The binder covered a face of the target built mostly from β-strands, where hydrophobic side chains lay among threonines and a few charged residues. The target was the UPF0237 protein NCTC13149_01812 from Bacillota, or possibly one domain of it, and the binder was a helical minibinder of 93 residues.

Target sequence: MKAVITIIGKDKPGIVHESTGLLVKYNINIIDITQTILEDFFTMIMIVDISNLGDKFENLINDYDILSKNLSVKIKVMHEDIFNAMHKI

Starting binder sequence: SPLIFAVVLSITRRMKRDSKNIDLGFFKKILENQFNMLYEIVEDPEDKKLIKKFMKEARKADSMEELEEVLEEFFEEAEEEERRRRRRRRRSQ

Folding the sequences together gives this model.
């Protein structure tokens, strides 16, 4: 069971530290990570294992929404079931 | 917008790393999500138009090679539009 976490915005210190800190809070392993900085802009994609998350997925989303505001970057968390539902629709 | 090039670079790096080990359908959904976020962020109508054109063409791709070709075309068009903006700014000032 996987989720995709996408971060896009103006680069600043602490984006990687804070975003991966939330994964540690929920004991989530990173399966894959790609990070790119070009000029003043940051982008990162994380594929994470949420098999042990249980019913806390909404808490994870809410924490990333707060982080998005605090860092002034856009963060989107997508459950793999959402990808599968979008495919069938 | 320079953000477009950061996004393109991120995707290009992932394509080259993962080309043999990733499901094309899953990769296209990651790409679509990232470009939808980009579409929401950019303000320039020409950038929005280019992003929509790219997303339409990317959906048609049936291989990683085709998707890479579509991405390269998008990069070239975005680069040309950025050059036009720089020329317009110089003439306005």
């Amino acid at each position: 069971m996987k989720a995709v976490i996408t971060i896009i915005g103006k680069d600043k210190p602490g984006i990687v530290h804070e975003s991966t800190g939330l994964l540690v809070k929920y004991n989530i392993n990173i399966i894959d990570i790609t990070q790119t900085i070009l000029e003043d802009f940051f982008t990162m994609i994380m594929i994470v294992d949420i098999s042990n998350l249980g019913d806390k997925f909404e808490n994870l989303i809410n924490d990333y929404d707060i982080l998005s505001k605090n860092l002034s970057v856009k963060i989107k968390v997508m459950h793999e079931d959402i990808f599968n539902a979008m495919h069938k629709i | 917008s320079p953000l477009i090039f950061a996004v393109v670079l991120s995707i290009t790096r992932r394509m080259k790393r993962d080309s043999k080990n990733i499901d094309l359908g899953f990769f296209k959904k990651i790409l679509e999500n990232q470009f939808n976020m980009l579409y929401e962020i950019v303000e320039d109508p020409e950038d929005k138009k280019l992003i929509k054109k790219f997303m339409k063409e990317a959906r048609k791709a049936d291989s990683m090679e085709e998707l890479e070709e579509v991405l390269e075309e998008f990069f070239e068009e975005a680069e040309e539009e950025e050059r036009r903006r720089r020329r317009r700014r110089r003439r306005s000032q």

At the start, the binder's first helix ran from the target's Phe41 and Leu38, past Thr36, to Asp32. Its second helix covered the target's Val4, Thr6, Ile8, Ile45 and Ile47 and reached the strand bearing Lys74 to Met78. All structures and binding outcomes here were computed, and none was measured. Each mutant was made from the best binder so far, called the baseline, and compared with it.

When the binder underwent p.Lys29Arg, its complex was predicted to form about as readily as before. Lys29, on the second helix, had hydrogen-bonded to the backbone of the target's Phe83 and rested against Phe83 and His87. Arginine kept only the packing on Phe83, while the binder's Gln34 gained contact with the target's Ile8. The lost interactions seemed dispensable, and the baseline stood.

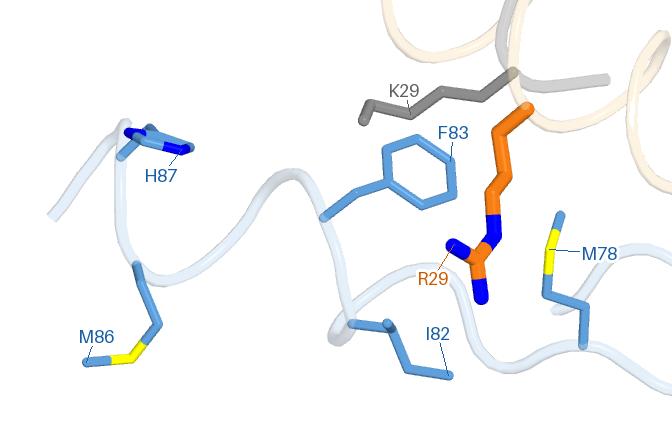
The p.Lys29Arg site near the target's Phe83 and His87, with the old side chain gray, the new one orange and target residues blue, as in all the close-ups. Here and below, any dashes link polar atoms that lie close in one sampled model; the description keeps to bonds found in a majority of the models.

The p.Glu79Met mutant was judged inconsequential for predicted binding. Position 79 lay on the fourth helix, and neither glutamate nor methionine made steady contact with the target from there. The binder's Lys29 lost its hydrogen bond to the target's Phe83 backbone, again at no evident cost. Glutamate stayed.

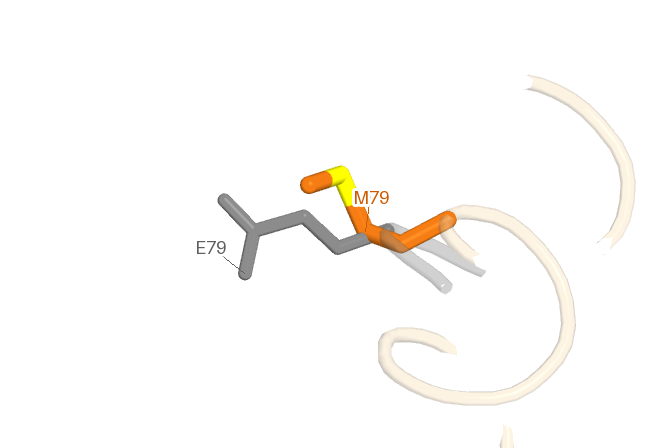
The p.Glu79Met site, with no target residue close enough to be drawn.

Following p.Arg14His, the binder was predicted to bind more weakly. Arg14, on the first helix, had formed a salt bridge with the target's Asp32 and a hydrogen bond with Thr34. The mutant could not be placed reliably on the target, so its contacts were unknown. Histidine is shorter and mostly uncharged at neutral pH, which probably made it a poor partner for the aspartate. Arginine was retained.

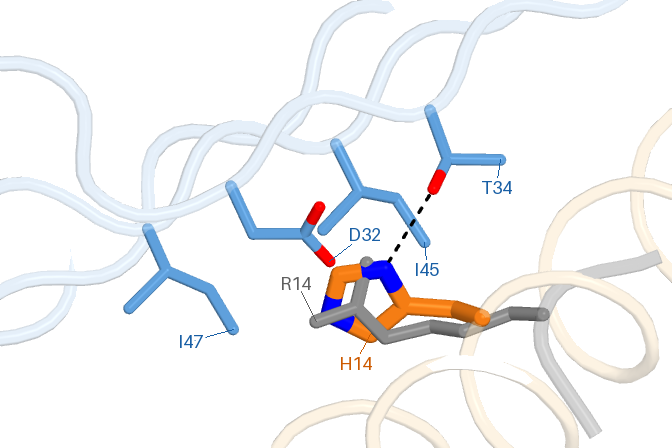
The p.Arg14His site beside the target's Asp32, Thr34, Ile45 and Ile47.

The p.Glu40Asp mutant engaged the target about as strongly as the baseline in the model. Glu40, on the second helix, had paired with the target's Lys74, whereas aspartate, one methylene shorter, made no lasting contact. The hydrogen bond from the binder's Lys29 also disappeared. The salt bridge apparently added little, as is common where water competes for both charges, and the baseline was unchanged.

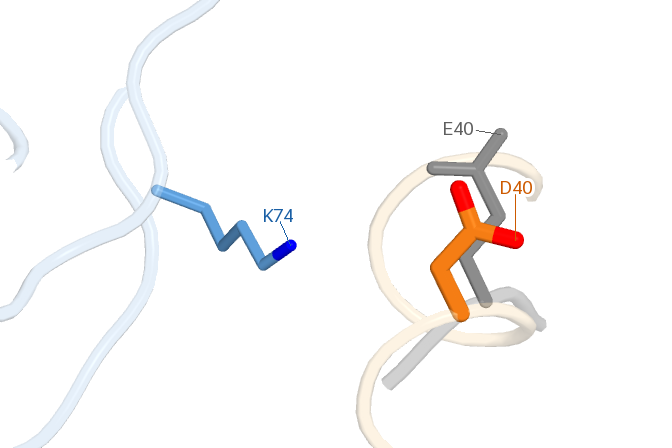
The p.Glu40Asp site and the target's Lys74.

Relative to the baseline, p.Leu9Ser left predicted affinity about level. Leu9, on the first helix, had leaned on the target's Thr36, which serine only grazed. Meanwhile the binder's Arg13 gained hydrogen bonds to the target's Thr36 and Gln35 backbone, and its Lys29 lost contact with the target's His87. The new polar contacts may have offset the lost packing. Leucine remained.

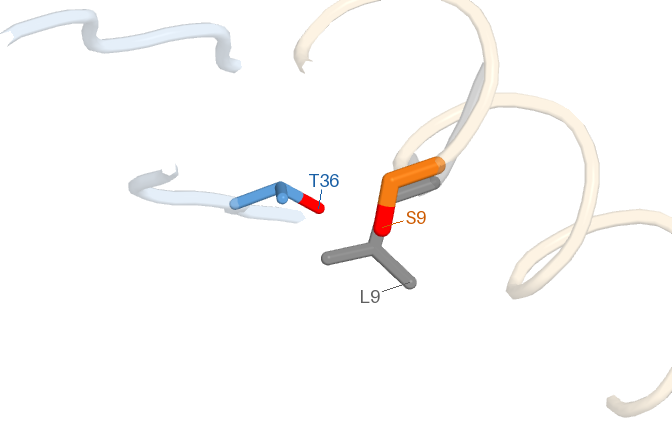
The p.Leu9Ser site and the target's Thr36.

The computed verdict on p.Ser10Lys was reduced binding. Ser10, on the first helix, had sat in light contact with the target's Thr34, Thr36, Thr43 and Ile45. No trustworthy arrangement of the complex emerged with lysine. A long, charged side chain probably found neither room nor a countercharge among those residues, and the mutation was dropped.

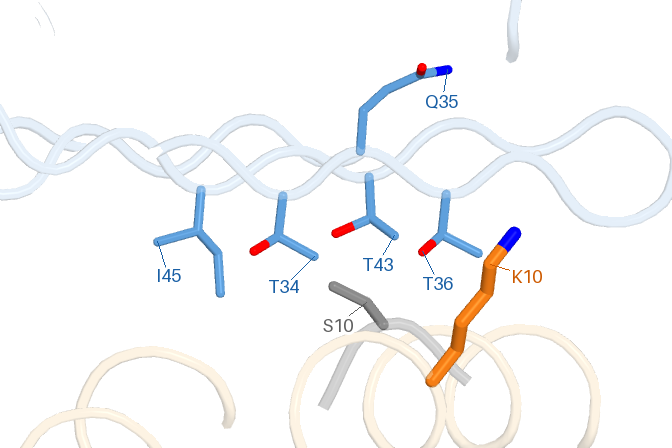
The p.Ser10Lys mutant laid onto the baseline's pose, near the target's Thr34, Thr36, Thr43 and Ile45.

With p.Asn33Trp, the complex was expected to form as readily as the baseline's. Asn33, on the second helix, had hydrogen-bonded to the target's Thr6 and touched Met78. Tryptophan gave up that bond and lay against the target's Lys76, Met78 and Phe83. The binder's Ile30 and Gln34 picked up the target's Phe83 and Thr6, respectively, while its Lys29 lost the backbone hydrogen bond. The site evidently had room for bulk, but gains and losses seemed to cancel, so asparagine stayed.

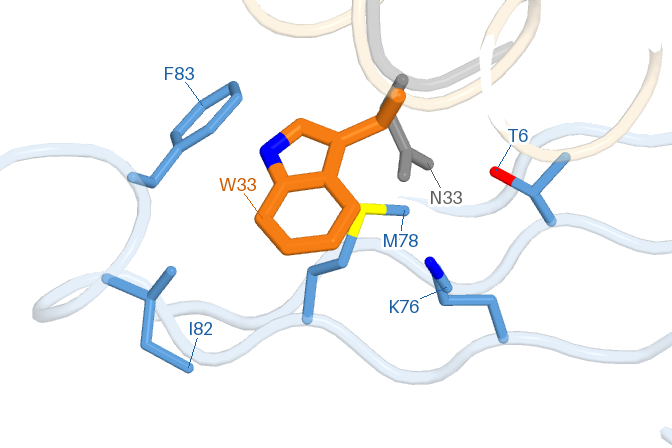
The p.Asn33Trp site among the target's Thr6, Lys76, Met78 and Phe83.

The p.Gln34Asn mutant came out as beneficial for predicted binding. Gln34, on the second helix, had hydrogen-bonded to the target's Thr43 and packed against Ile45. Asparagine kept the packing but lost the bond, so the contacts alone did not explain the gain. A shorter amide may have fitted more comfortably between helix and sheet. This mutant became the baseline.

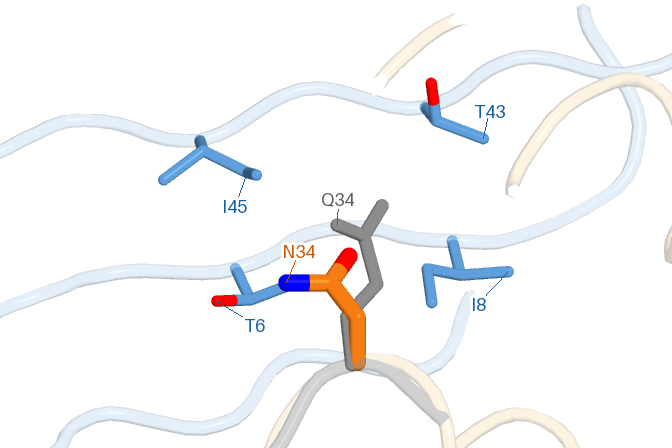
The p.Gln34Asn site facing the target's Thr6, Ile8, Thr43 and Ile45.

After p.Ser10Ala, modelled binding was weaker. Serine had brushed the target's Thr36, Thr43 and Ile45, and alanine made similarly faint contact with Thr34, Thr36 and Thr43. The binder's Arg17 even gained hydrogen bonds to the target's Thr34 and Ile33 backbone. Taken with the lysine mutant, this suggested that the position needed both small size and a hydroxyl suited to the surrounding threonines. Serine was kept.

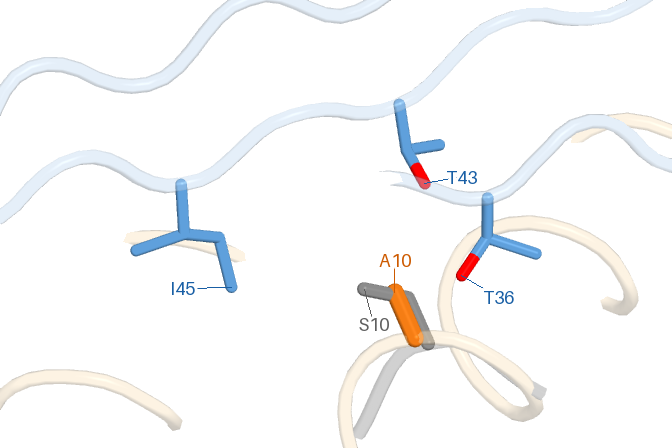
The p.Ser10Ala site beside the target's Thr36, Thr43 and Ile45.

The p.Met64Leu mutant was predicted to engage the target more strongly than the baseline did. Neither residue, on the fourth helix, made steady contact with the target. Elsewhere, the binder's Asp18 was no longer close to the like-charged Asp32 of the target, and its Asn33 lost contact with the target's Met78. Eased repulsion or a subtle change in the binder's fold might have helped, but the cause was unclear. The mutation was carried forward.

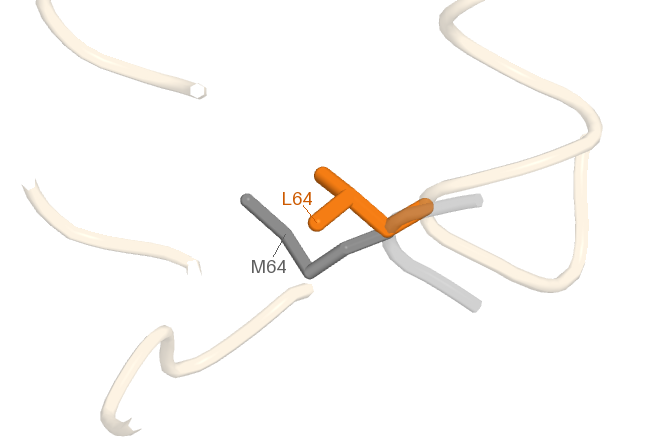
The p.Met64Leu site, with no target residue within drawing range.

Against this new baseline, p.Arg17Ala lowered predicted affinity sharply. Arg17, a helical turn from Arg14, had made its own salt bridge to the target's Asp32. Alanine made no steady contact, and the binder's Arg14 also lost its packing on the target's Ile45. The two arginines probably anchored this end of the first helix together, so Arg17 stayed.

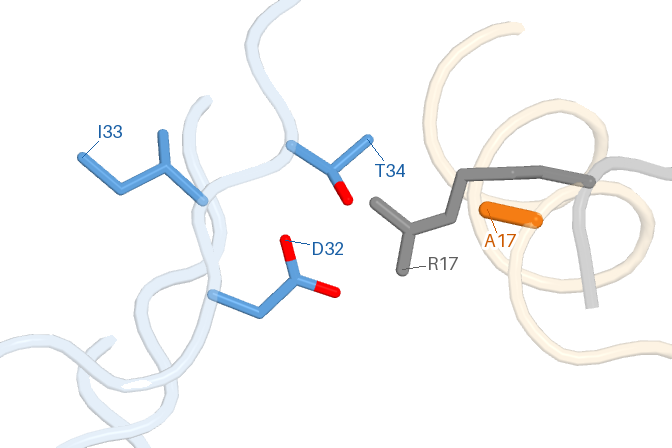
The p.Arg17Ala site near the target's Asp32, Ile33 and Thr34.

For p.Ala6Leu, the model's verdict was improved binding. Ala6, early in the first helix, had touched only the target's Leu38. Leucine spread across Thr36, Ile37, Leu38, Phe41, Phe42 and Thr43 of the target, apparently filling a largely hydrophobic hollow. That seemed to outweigh some losses: the binder's Leu3 and Val7 left the target's Ile8, and its Ser10 lost a hydrogen bond it had by then formed with the target's Thr43. Leu6 joined the baseline.

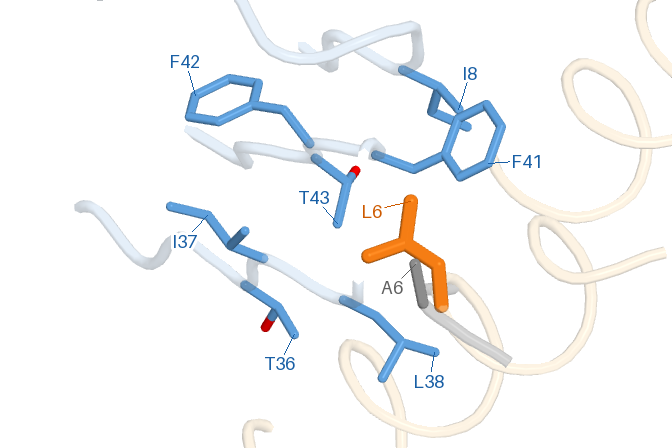
The p.Ala6Leu site among the target's Thr36, Ile37, Leu38, Phe41, Phe42 and Thr43.

Once the binder carried p.Thr12Leu, the complex was predicted to form far less readily. Thr12 lay on the first helix but had no steady contact with the target, and the mutant's binding position was too uncertain to interpret. Interface contacts offered no explanation, although leucine might have disturbed the packing of the binder's own helices. The mutation was discarded.

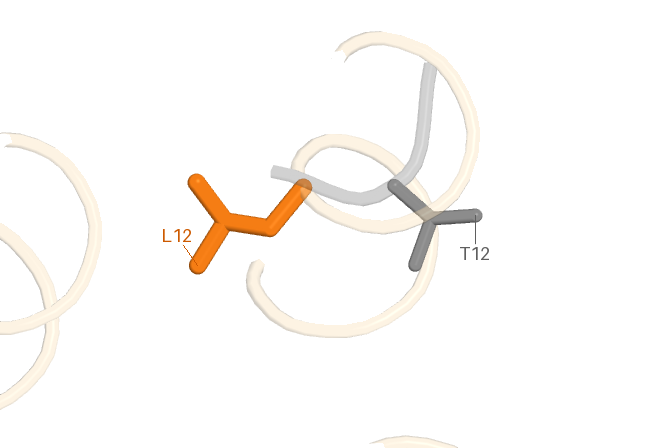
The p.Thr12Leu mutant laid onto the baseline's pose, with no target residue near enough to be drawn.

The p.Ile30Thr mutant was rated strongly detrimental to predicted binding. Ile30, on the second helix, had packed against the target's Ile45, and with threonine the model settled on no dependable complex. Both side chains are β-branched, but threonine is smaller and carries a hydroxyl. It probably left a gap and put a polar group against a hydrophobic patch. Isoleucine remained.

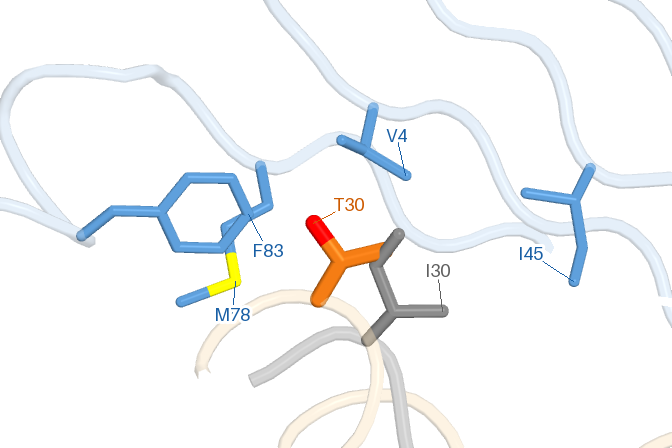
The p.Ile30Thr site near the target's Val4, Ile45, Met78 and Phe83.

Following p.Arg14Lys, the binder was expected to bind much more weakly. Lysine preserved arginine's salt bridge to the target's Asp32, hydrogen bond to Thr34 and packing on Ile45, and added packing on Thr34 and Ile47. However, the binder's Asp18 again approached the target's Asp32, and its Leu9 left the target's Thr36. These shifts hardly accounted for so large a drop. Since histidine had also fared poorly, the site seemed to favor arginine's broad guanidinium group over positive charge alone. Arg14 was kept.

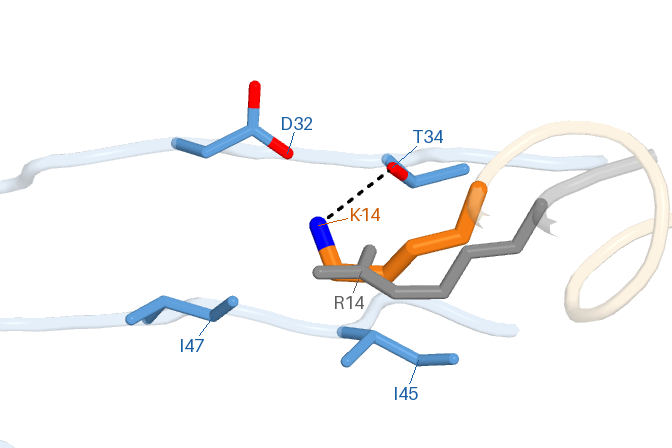
The p.Arg14Lys site facing the target's Asp32, Thr34, Ile45 and Ile47.

The p.Asn33Met mutant held the target more strongly than the baseline in the prediction. Methionine traded asparagine's hydrogen bond to the target's Thr6 for packing across Val4, Thr6, Lys76, Val77 and Met78. The binder's Ile30 also reached the target's Val4, and its Glu40 gained a salt bridge to the target's Lys76. Flexible methionine probably settled onto the strands in a way that rigid tryptophan, tried on an earlier baseline, had not. The mutation was adopted.

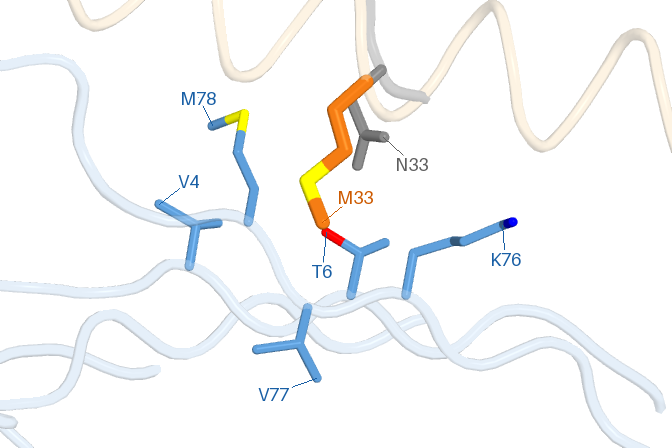
The p.Asn33Met site against the target's Val4, Thr6, Lys76, Val77 and Met78.

Compared with the baseline, p.Asn34Ser greatly lowered computed affinity. In this baseline Asn34 hydrogen-bonded to the target's Thr6, whereas serine only skimmed Thr6, Ile8 and Ile45. The binder's Glu40 also lost its packing against the target's Lys74. Length appeared to matter here, with serine too short to hold the bond and glutamine perhaps slightly too long. Asparagine stayed.

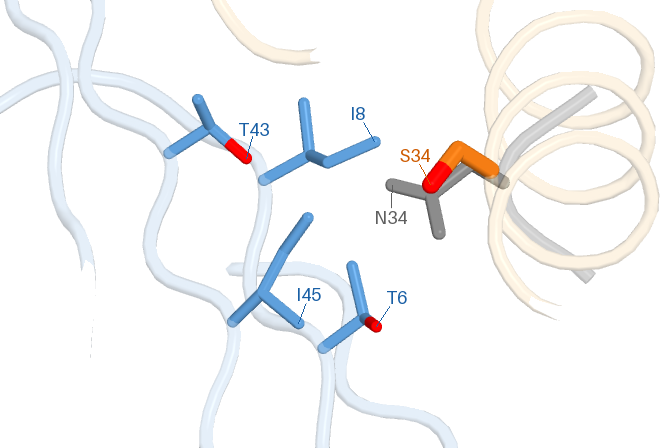
The p.Asn34Ser site near the target's Thr6, Ile8, Thr43 and Ile45.

The best design overall carried p.Ala6Leu/p.Asn33Met/p.Gln34Asn/p.Met64Leu. It was predicted to bind far better than the starting binder, and its interface was modelled with confidence.

Final binder sequence: SPLIFLVVLSITRRMKRDSKNIDLGFFKKILEMNFNMLYEIVEDPEDKKLIKKFMKEARKADSLEELEEVLEEFFEEAEEEERRRRRRRRRSQ

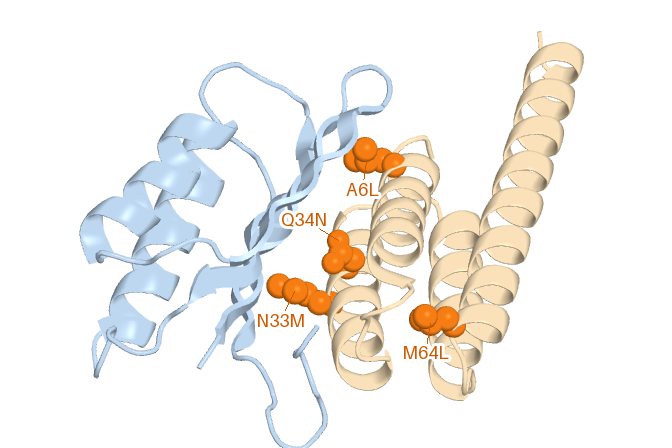
The whole final complex, with the target pale blue, the binder pale orange and the side chains that differ from the start shown as orange spheres.

For this target, the predictions favored hydrophobic cover over the sheet, held in register by a few closely fitted polar groups. On the binder's first helix, that meant leucine at position 6 beside the target's Leu38 and Phe41, serine at 10 among the threonines, and arginines at both 14 and 17 facing the target's Asp32. On the second helix, it meant isoleucine at 30 on the target's Val4 and Ile45, flexible methionine at 33 reaching from Val4 to Met78, and asparagine at 34 bonding to Thr6. The binder's Phe26, Met37 and Ile41 completed the cover but were never varied, while positions 9, 29 and 40 tolerated the substitutions tried.

The predictions disfavored replacing either arginine, putting lysine or alanine at binder position 10, making position 30 polar, or shortening position 34 to serine. The binder's Asp18 ended up close to the target's Asp32, a possible liability that was not tested directly. Residues without target contacts mattered too, since the models preferred threonine over leucine at 12 and leucine over methionine at 64.